Engineer: The target is the ATP-dependent protease subunit HslV.

Target sequence: MTTIVSVRRNGKVVMGGDGQVSLGNTVMKGNAKKVRRLYHGQVLAGFAGATADAFTLFERFEQQLEKHQGHLVRAAVELAKDWRTDRSLSRLEAMLAVANKDASLIITGNGDVVEPEHGLIAMGSGGGFAQAAALALLQHNAELSAREVAETALNIAGSICVFTNQNLTIEELDSAV

Starting minibinder: SDEEEEDERDYQMILAYAPVVYEQLLRFRPLRTQRRKRRSLRRFLRMIFALFDFDNDRVYRRVLRAMARRFGVRLN

Folding the sequences together gives this model.
Amino acid sequence: MTTIVSVRRNGKVVMGGDGQVSLGNTVMKGNAKKVRRLYHGQVLAGFAGATADAFTLFERFEQQLEKHQGHLVRAAVELAKDWRTDRSLSRLEAMLAVANKDASLIITGNGDVVEPEHGLIAMGSGGGFAQAAALALLQHNAELSAREVAETALNIAGSICVFTNQNLTIEELDSAV
Amino acid sequence: SDEEEEDERDYQMILAYAPVVYEQLLRFRPLRTQRRKRRSLRRFLRMIFALFDFDNDRVYRRVLRAMARRFGVRLN
Repeated sequence: MTTIVSVRRNGKVVMGGDGQVSLGNTVMKGNAKKVRRLYHGQVLAGFAGATADAFTLFERFEQQLEKHQGHLVRAAVELAKDWRTDRSLSRLEAMLAVANKDASLIITGNGDVVEPEHGLIAMGSGGGFAQAAALALLQHNAELSAREVAETALNIAGSICVFTNQNLTIEELDSAV
Repeated sequence: SDEEEEDERDYQMILAYAPVVYEQLLRFRPLRTQRRKRRSLRRFLRMIFALFDFDNDRVYRRVLRAMARRFGVRLN
């Protein structure tokens, strides 16, 4: 299982994830890198769901990014359309978090492309814990950077969620918004 | 040596995980030709190595050969 957070604040967008990879009830790796850079390093991507599903969706999303010259929203809409209509994809039970300098999006298997409020993404087993922590920090602590908010939210989720550890990967881009 | 011991640990870890995940991936994508099978397997293993943050060509080649035998892929 997985916890993914993305925070946009003060000219930065960050995406972070924990390091735990499991097979059934067995922890296989504790320091995995769950956040990827796509499209020449200009797009941050993370997933929640089964690893096989994630690899399928990353491959398809990279194809859409290349086809649409890195236009995040257009690539995401086309992936969601393919996901909804392609029988081989419609069985996948995953969610993608993607972000670039202009937008942060959640892409679901129901054909949804959601731009979350406050530029905050929180997904996966510990997503609810991370979301609550990040919202509280964003609302009441103007001094913390996007990175500090994401790190703190993920560490709080890792202290509560048995499927989330505290070996984080955090990637960062400049934000145009 | 310490290097050989680390390689063996990484190899065994990946080989416990990767075949299970790859079998699940193949349920959605029957592959008909050896060219498609080779491309799929190599792409998959590069993604697994990226996920586990492994940068070891010796281990990669061992895993590739073992997986190819298991899934009927000819590497040429």

Analyst: All structures here are predicted, and the binding outcomes are computed from them rather than measured.

Engineer: Is the binder worse after F52→W than its parent, the best design so far?

Analyst: Yes, it is predicted to bind far worse. Binder F52, in helix 2, rests against target V21 and K29, with a backbone hydrogen bond to K29. The variant has no reliable placement, perhaps because tryptophan is too bulky here.

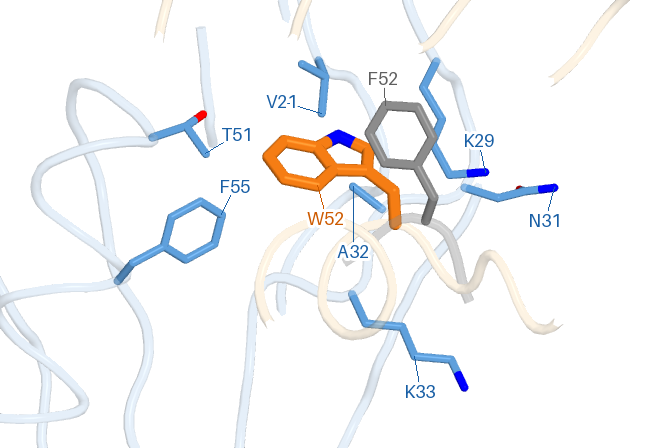
F52→W near target V21 and K29, with the old side chain gray, the new one orange and target residues blue. These views use one predicted model apiece and draw its polar contacts as dashes; the text follows the consensus of the predictions, so the two can differ.

Engineer: Does the swap V21→T tend to improve or spoil binding?

Analyst: It tends to spoil predicted binding. Binder V21, in helix 1, sits against target T51 and A52. Threonine is similar in size, so its polar hydroxyl may be the problem, though the variant's pose is uncertain.

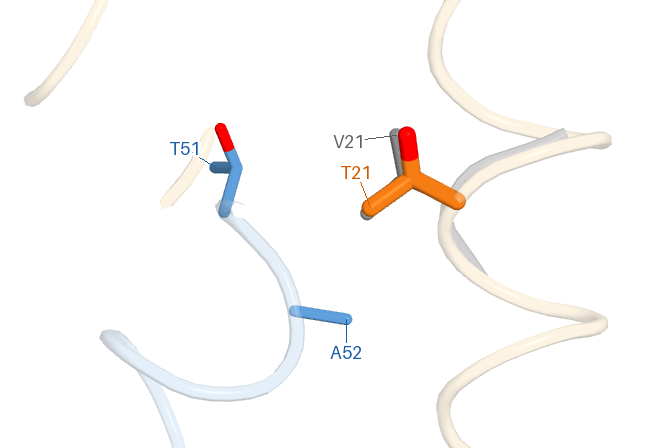
Binder V21→T beside target T51 and A52.

Engineer: What is your verdict on Y17→F + A50→E: help, hindrance or neither?

Analyst: A large predicted hindrance, leaving no dependable pose. Binder Y17, in helix 1, contacts target V21 and M28 and hydrogen-bonds to T51, while binder A50, in helix 2, grazes target K33 and R36. Losing the tyrosine hydroxyl could matter, but this trial cannot separate the swaps.

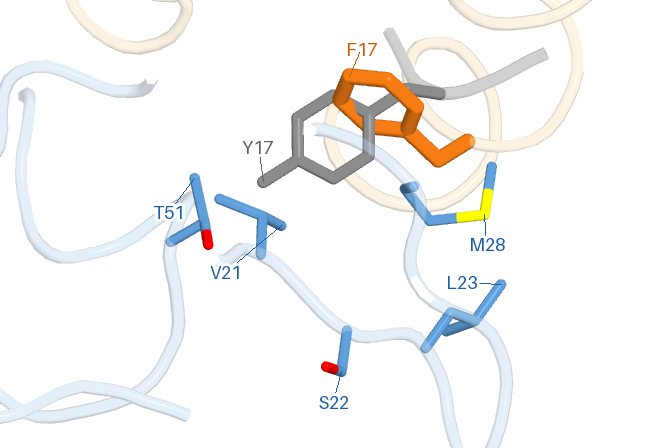
Y17→F with target V21, M28 and T51.

Engineer: Is binding worse after Y17→N + F28→L?

Analyst: Yes, far worse in the prediction, with no settled pose. Helix 1 loses the Y17 ring and also the F28 ring, which lies against target R91 and L92. Smaller side chains probably cover these surfaces poorly, though either swap could be responsible.

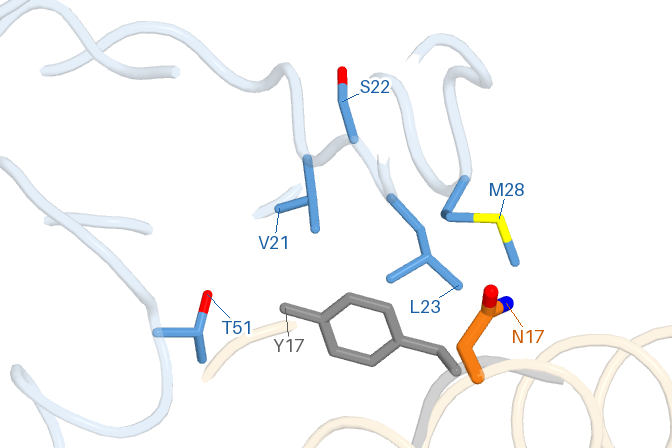
Y17→N, overlaid on the parent's pose, near target V21, M28 and T51.

Engineer: Does R29→A + F54→Y improve or spoil binding?

Analyst: It is predicted to spoil it badly. Both are binder loop positions: R29 forms a salt bridge with target E59 near the like-charged R60, and F54 just brushes target K29. Without a trustworthy pose, the contacts cannot explain the loss.

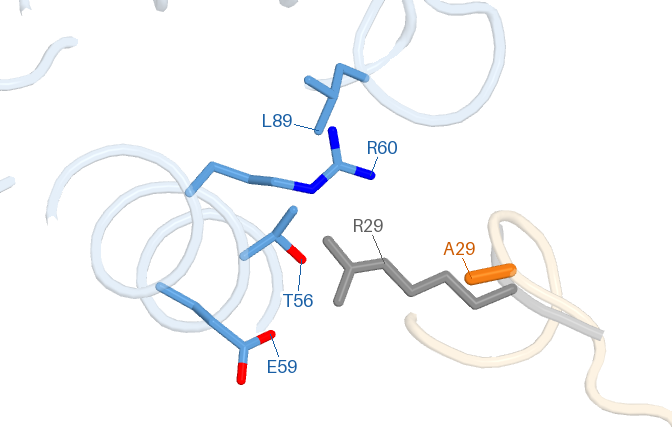
R29→A near target E59 and R60.

Engineer: Is M47→F a help, a hindrance or neither?

Analyst: A large predicted help, and this becomes the parent. In helix 2, binder M47 leans on target F55, whereas phenylalanine reaches target R36, F47, F55 and F58. A rigid ring appears to fill this aromatic patch better. Binder Y17, L25 and L51 also gain contacts with target L23, F55 and K34 respectively, while binder I48 leaves F55.

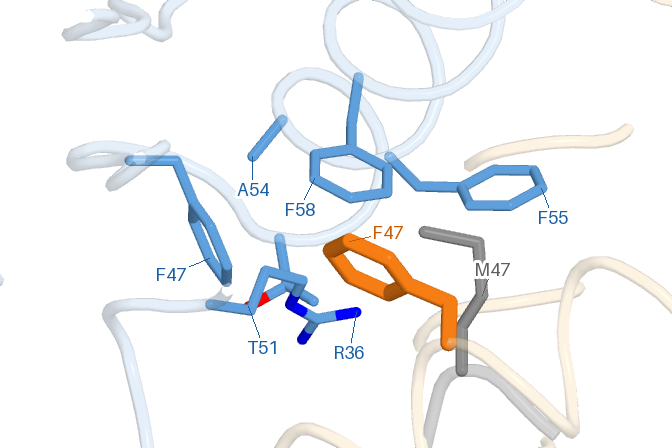
Binder M47→F among target R36, F47, F55 and F58.

Engineer: Does R29→F bind worse than this new parent?

Analyst: No, it is expected to bind about the same, so R29 stays. The salt bridge to target E59 and the proximity to R60 give way to packing against target T56, S88, L89 and L92, and binder R43 gains packing against E59. The gains and losses may cancel.

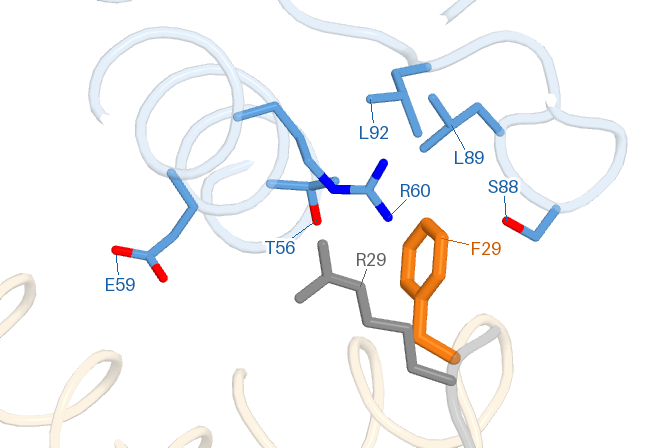
R29→F with target T56, E59, S88, L89 and L92.

Engineer: Does L25→Y + R29→H tend to improve or spoil things?

Analyst: It tends to improve predicted binding, and both swaps carry forward. In helix 1, binder Y25 meets target F55 as leucine does. Binder H29 settles against target T56, giving up the E59 bridge, while binder R43 gains packing on E59. Aromatic contact or less repulsion from target R60 could contribute, but neither swap is isolated.

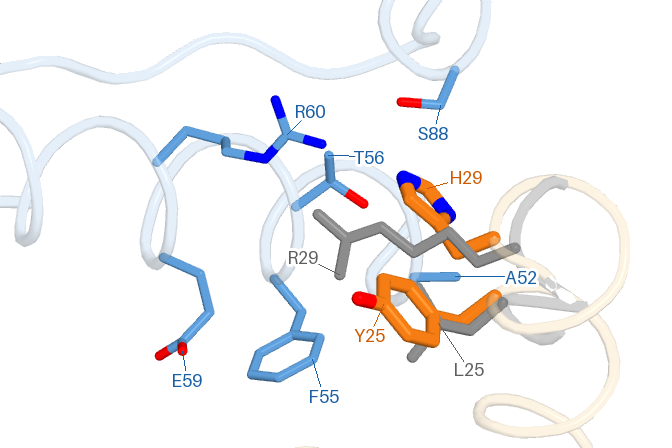
L25→Y + R29→H near target F55, T56, E59 and R60.

Engineer: Your verdict on F28→K + S40→M?

Analyst: A predicted help, and both join the parent. Binder F28 by now only skims target S88, whereas lysine forms a salt bridge with target D53. Binder position 40, in helix 2, goes from grazing target F55 to grazing F55 and E59. Binder H29 also gains hydrogen bonds to target T56 and S88. The new polar contacts are a plausible cause, but credit belongs to the pair.

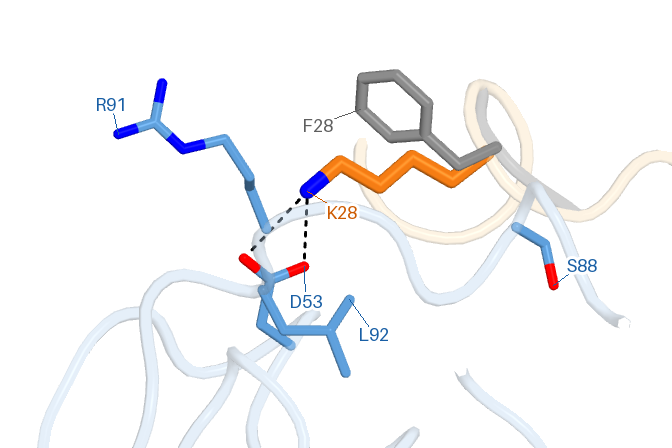
F28→K with target D53, S88, R91 and L92.

Engineer: Is the binder worse after F47→V?

Analyst: Yes, it is predicted to bind far worse. Valine keeps target F55 but loses target R36, F47 and F58, probably because it is too short. Binder Y17 also loses its packing on target T51, and binder H29 its hydrogen bond to target S88.

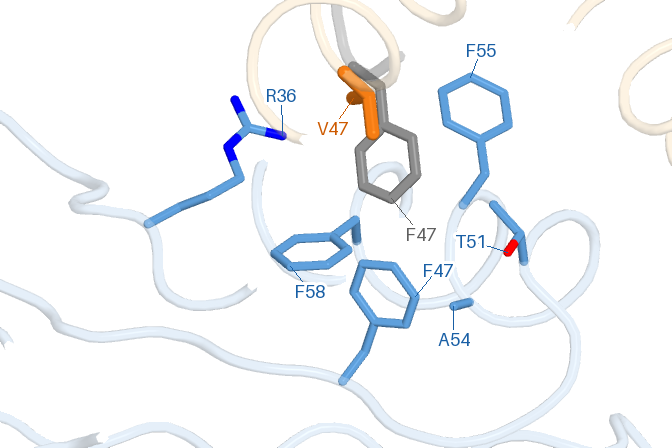
Binder F47→V among target R36, F47, F55 and F58.

Engineer: Does D53→G improve or spoil binding?

Analyst: It seems to do neither in the prediction, and the parent stays. The binder's loop residue D53 lies against target K33 and forms a salt bridge with it, while glycine hardly reaches it. That bridge apparently adds little, as is common where water competes for charges.

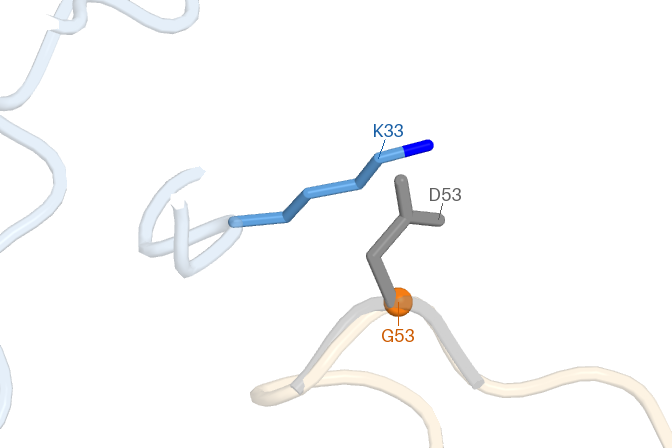
Binder D53→G beside target K33.

Engineer: Would you call V21→L a help or a hindrance?

Analyst: A predicted hindrance. Leucine keeps target T51 but loses A52. Binder Y17 and F52 lose packing on target T51 and V21 respectively, and binder H29 loses its bond to target S88. The larger side chain may nudge the binder out of place.

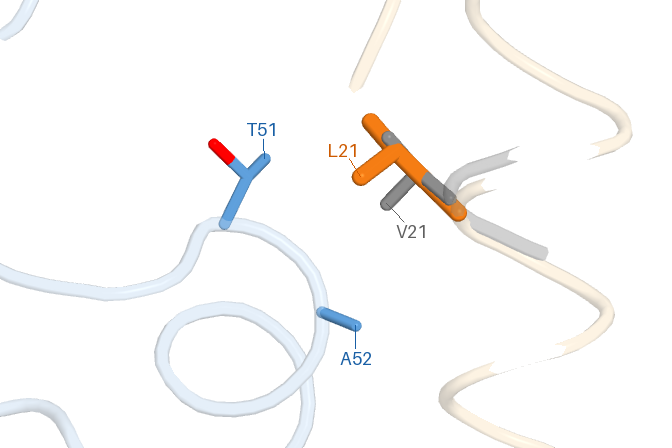
Binder V21→L beside target T51 and A52.

Engineer: Is binding worse with Y25→F?

Analyst: No, computed binding is about the same, and Y25 stays. Either ring rests on target F55, suggesting that the hydroxyl is dispensable.

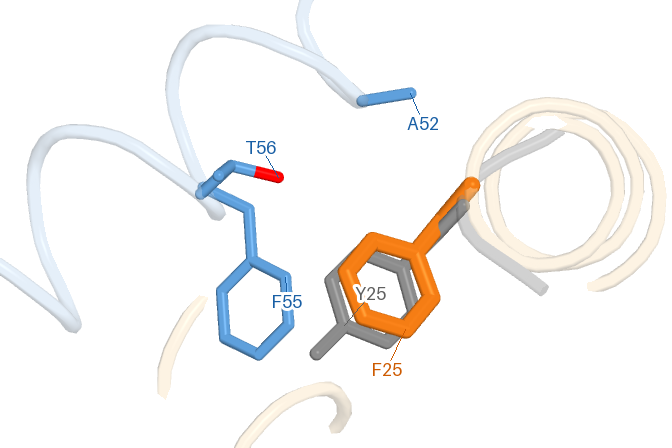
Y25→F near target A52, F55 and T56.

Engineer: And does Y25→S improve or spoil it?

Analyst: It is expected to spoil it. Serine makes only glancing contact with target A52, F55 and T56. Since phenylalanine is tolerated, the likely cost is lost nonpolar bulk against F55.

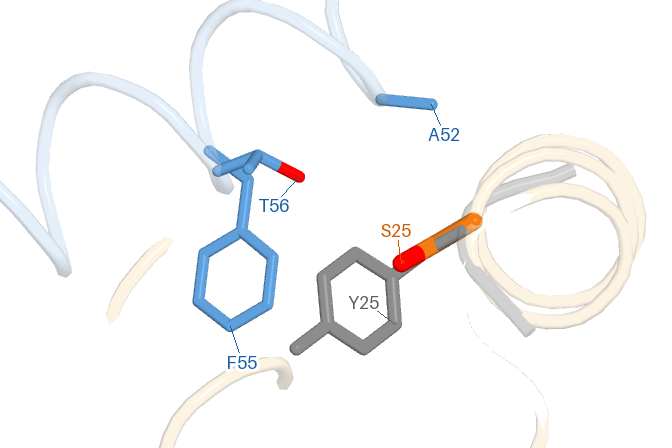
Y25→S near target A52, F55 and T56.

Engineer: Help, hindrance or neither for Q24→L + F47→H?

Analyst: A hindrance, by prediction. Binder position 24, in helix 1, scarcely meets target A52 either way. Binder H47 keeps target F47, F55 and F58, but trades packing on R36 for a backbone hydrogen bond. A more polar ring may suit this patch less well, although Q24→L could share the blame.

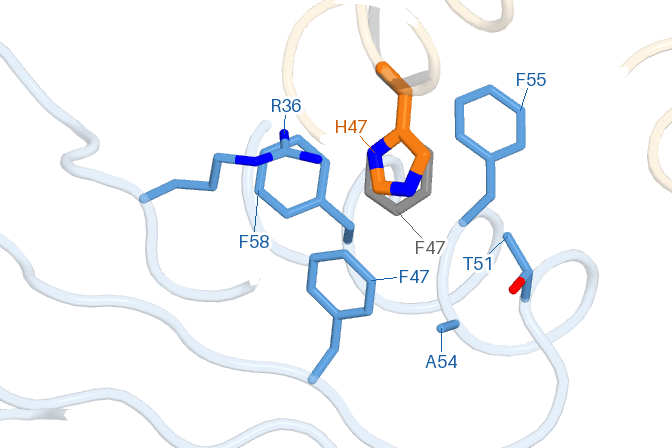
Binder F47→H among target R36, F47, F55 and F58.

Engineer: Is the binder worse with A50→E alone?

Analyst: No, its predicted binding is about the same, so A50 stays. Alanine only brushes target K33 and R36, while glutamate lies along R36 and forms a salt bridge, with no clear benefit. This points to Y17→F as the trouble in the earlier pairing, though that trial has a different parent.

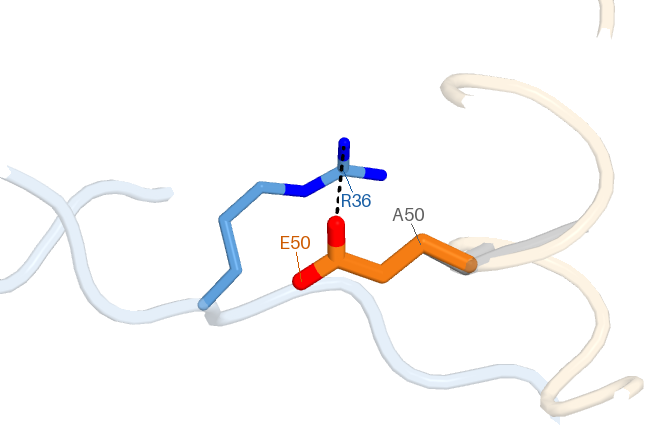
A50→E beside target R36.

Engineer: Which design is best overall?

Analyst: The one carrying L25→Y + F28→K + R29→H + S40→M + M47→F. It is predicted to bind far better than the start, with a confidently modelled interface.

Its sequence: SDEEEEDERDYQMILAYAPVVYEQYLRKHPLRTQRRKRRMLRRFLRFIFALFDFDNDRVYRRVLRAMARRFGVRLN

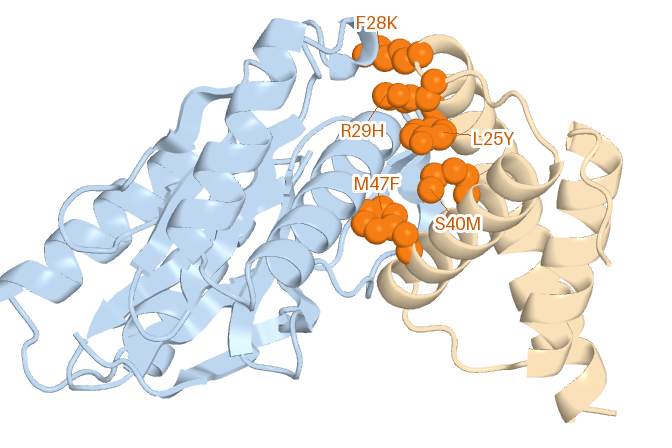
The final complex, with the target pale blue, the binder pale orange and side chains that differ from the start as orange spheres.

Engineer: What does this target want from a binder?

Analyst: The predictions favor nonpolar coverage around target F55. That means phenylalanine at binder 47, reaching target F47 and F58, and tyrosine or phenylalanine at binder 25, supported by binder F44. They also favor a compact valine at binder 21 against target T51 and A52. Binder Y17, L51 and F52 gather around target V21, with Y17 hydrogen-bonding to target T51 and the other two making backbone bonds to target K33 and K29.

Around that core, the favored design pairs binder K28 with target D53, binder H29 with target T56 and S88, and binder R43 with target E59, though their separate worth is unresolved. Salt bridges to target K33 and R36 seem optional. In the binder, the predictions argue against small side chains at 25 or 47, a larger or more polar one at 21, tryptophan at 52 and, less certainly, histidine at 47 or replacing Y17.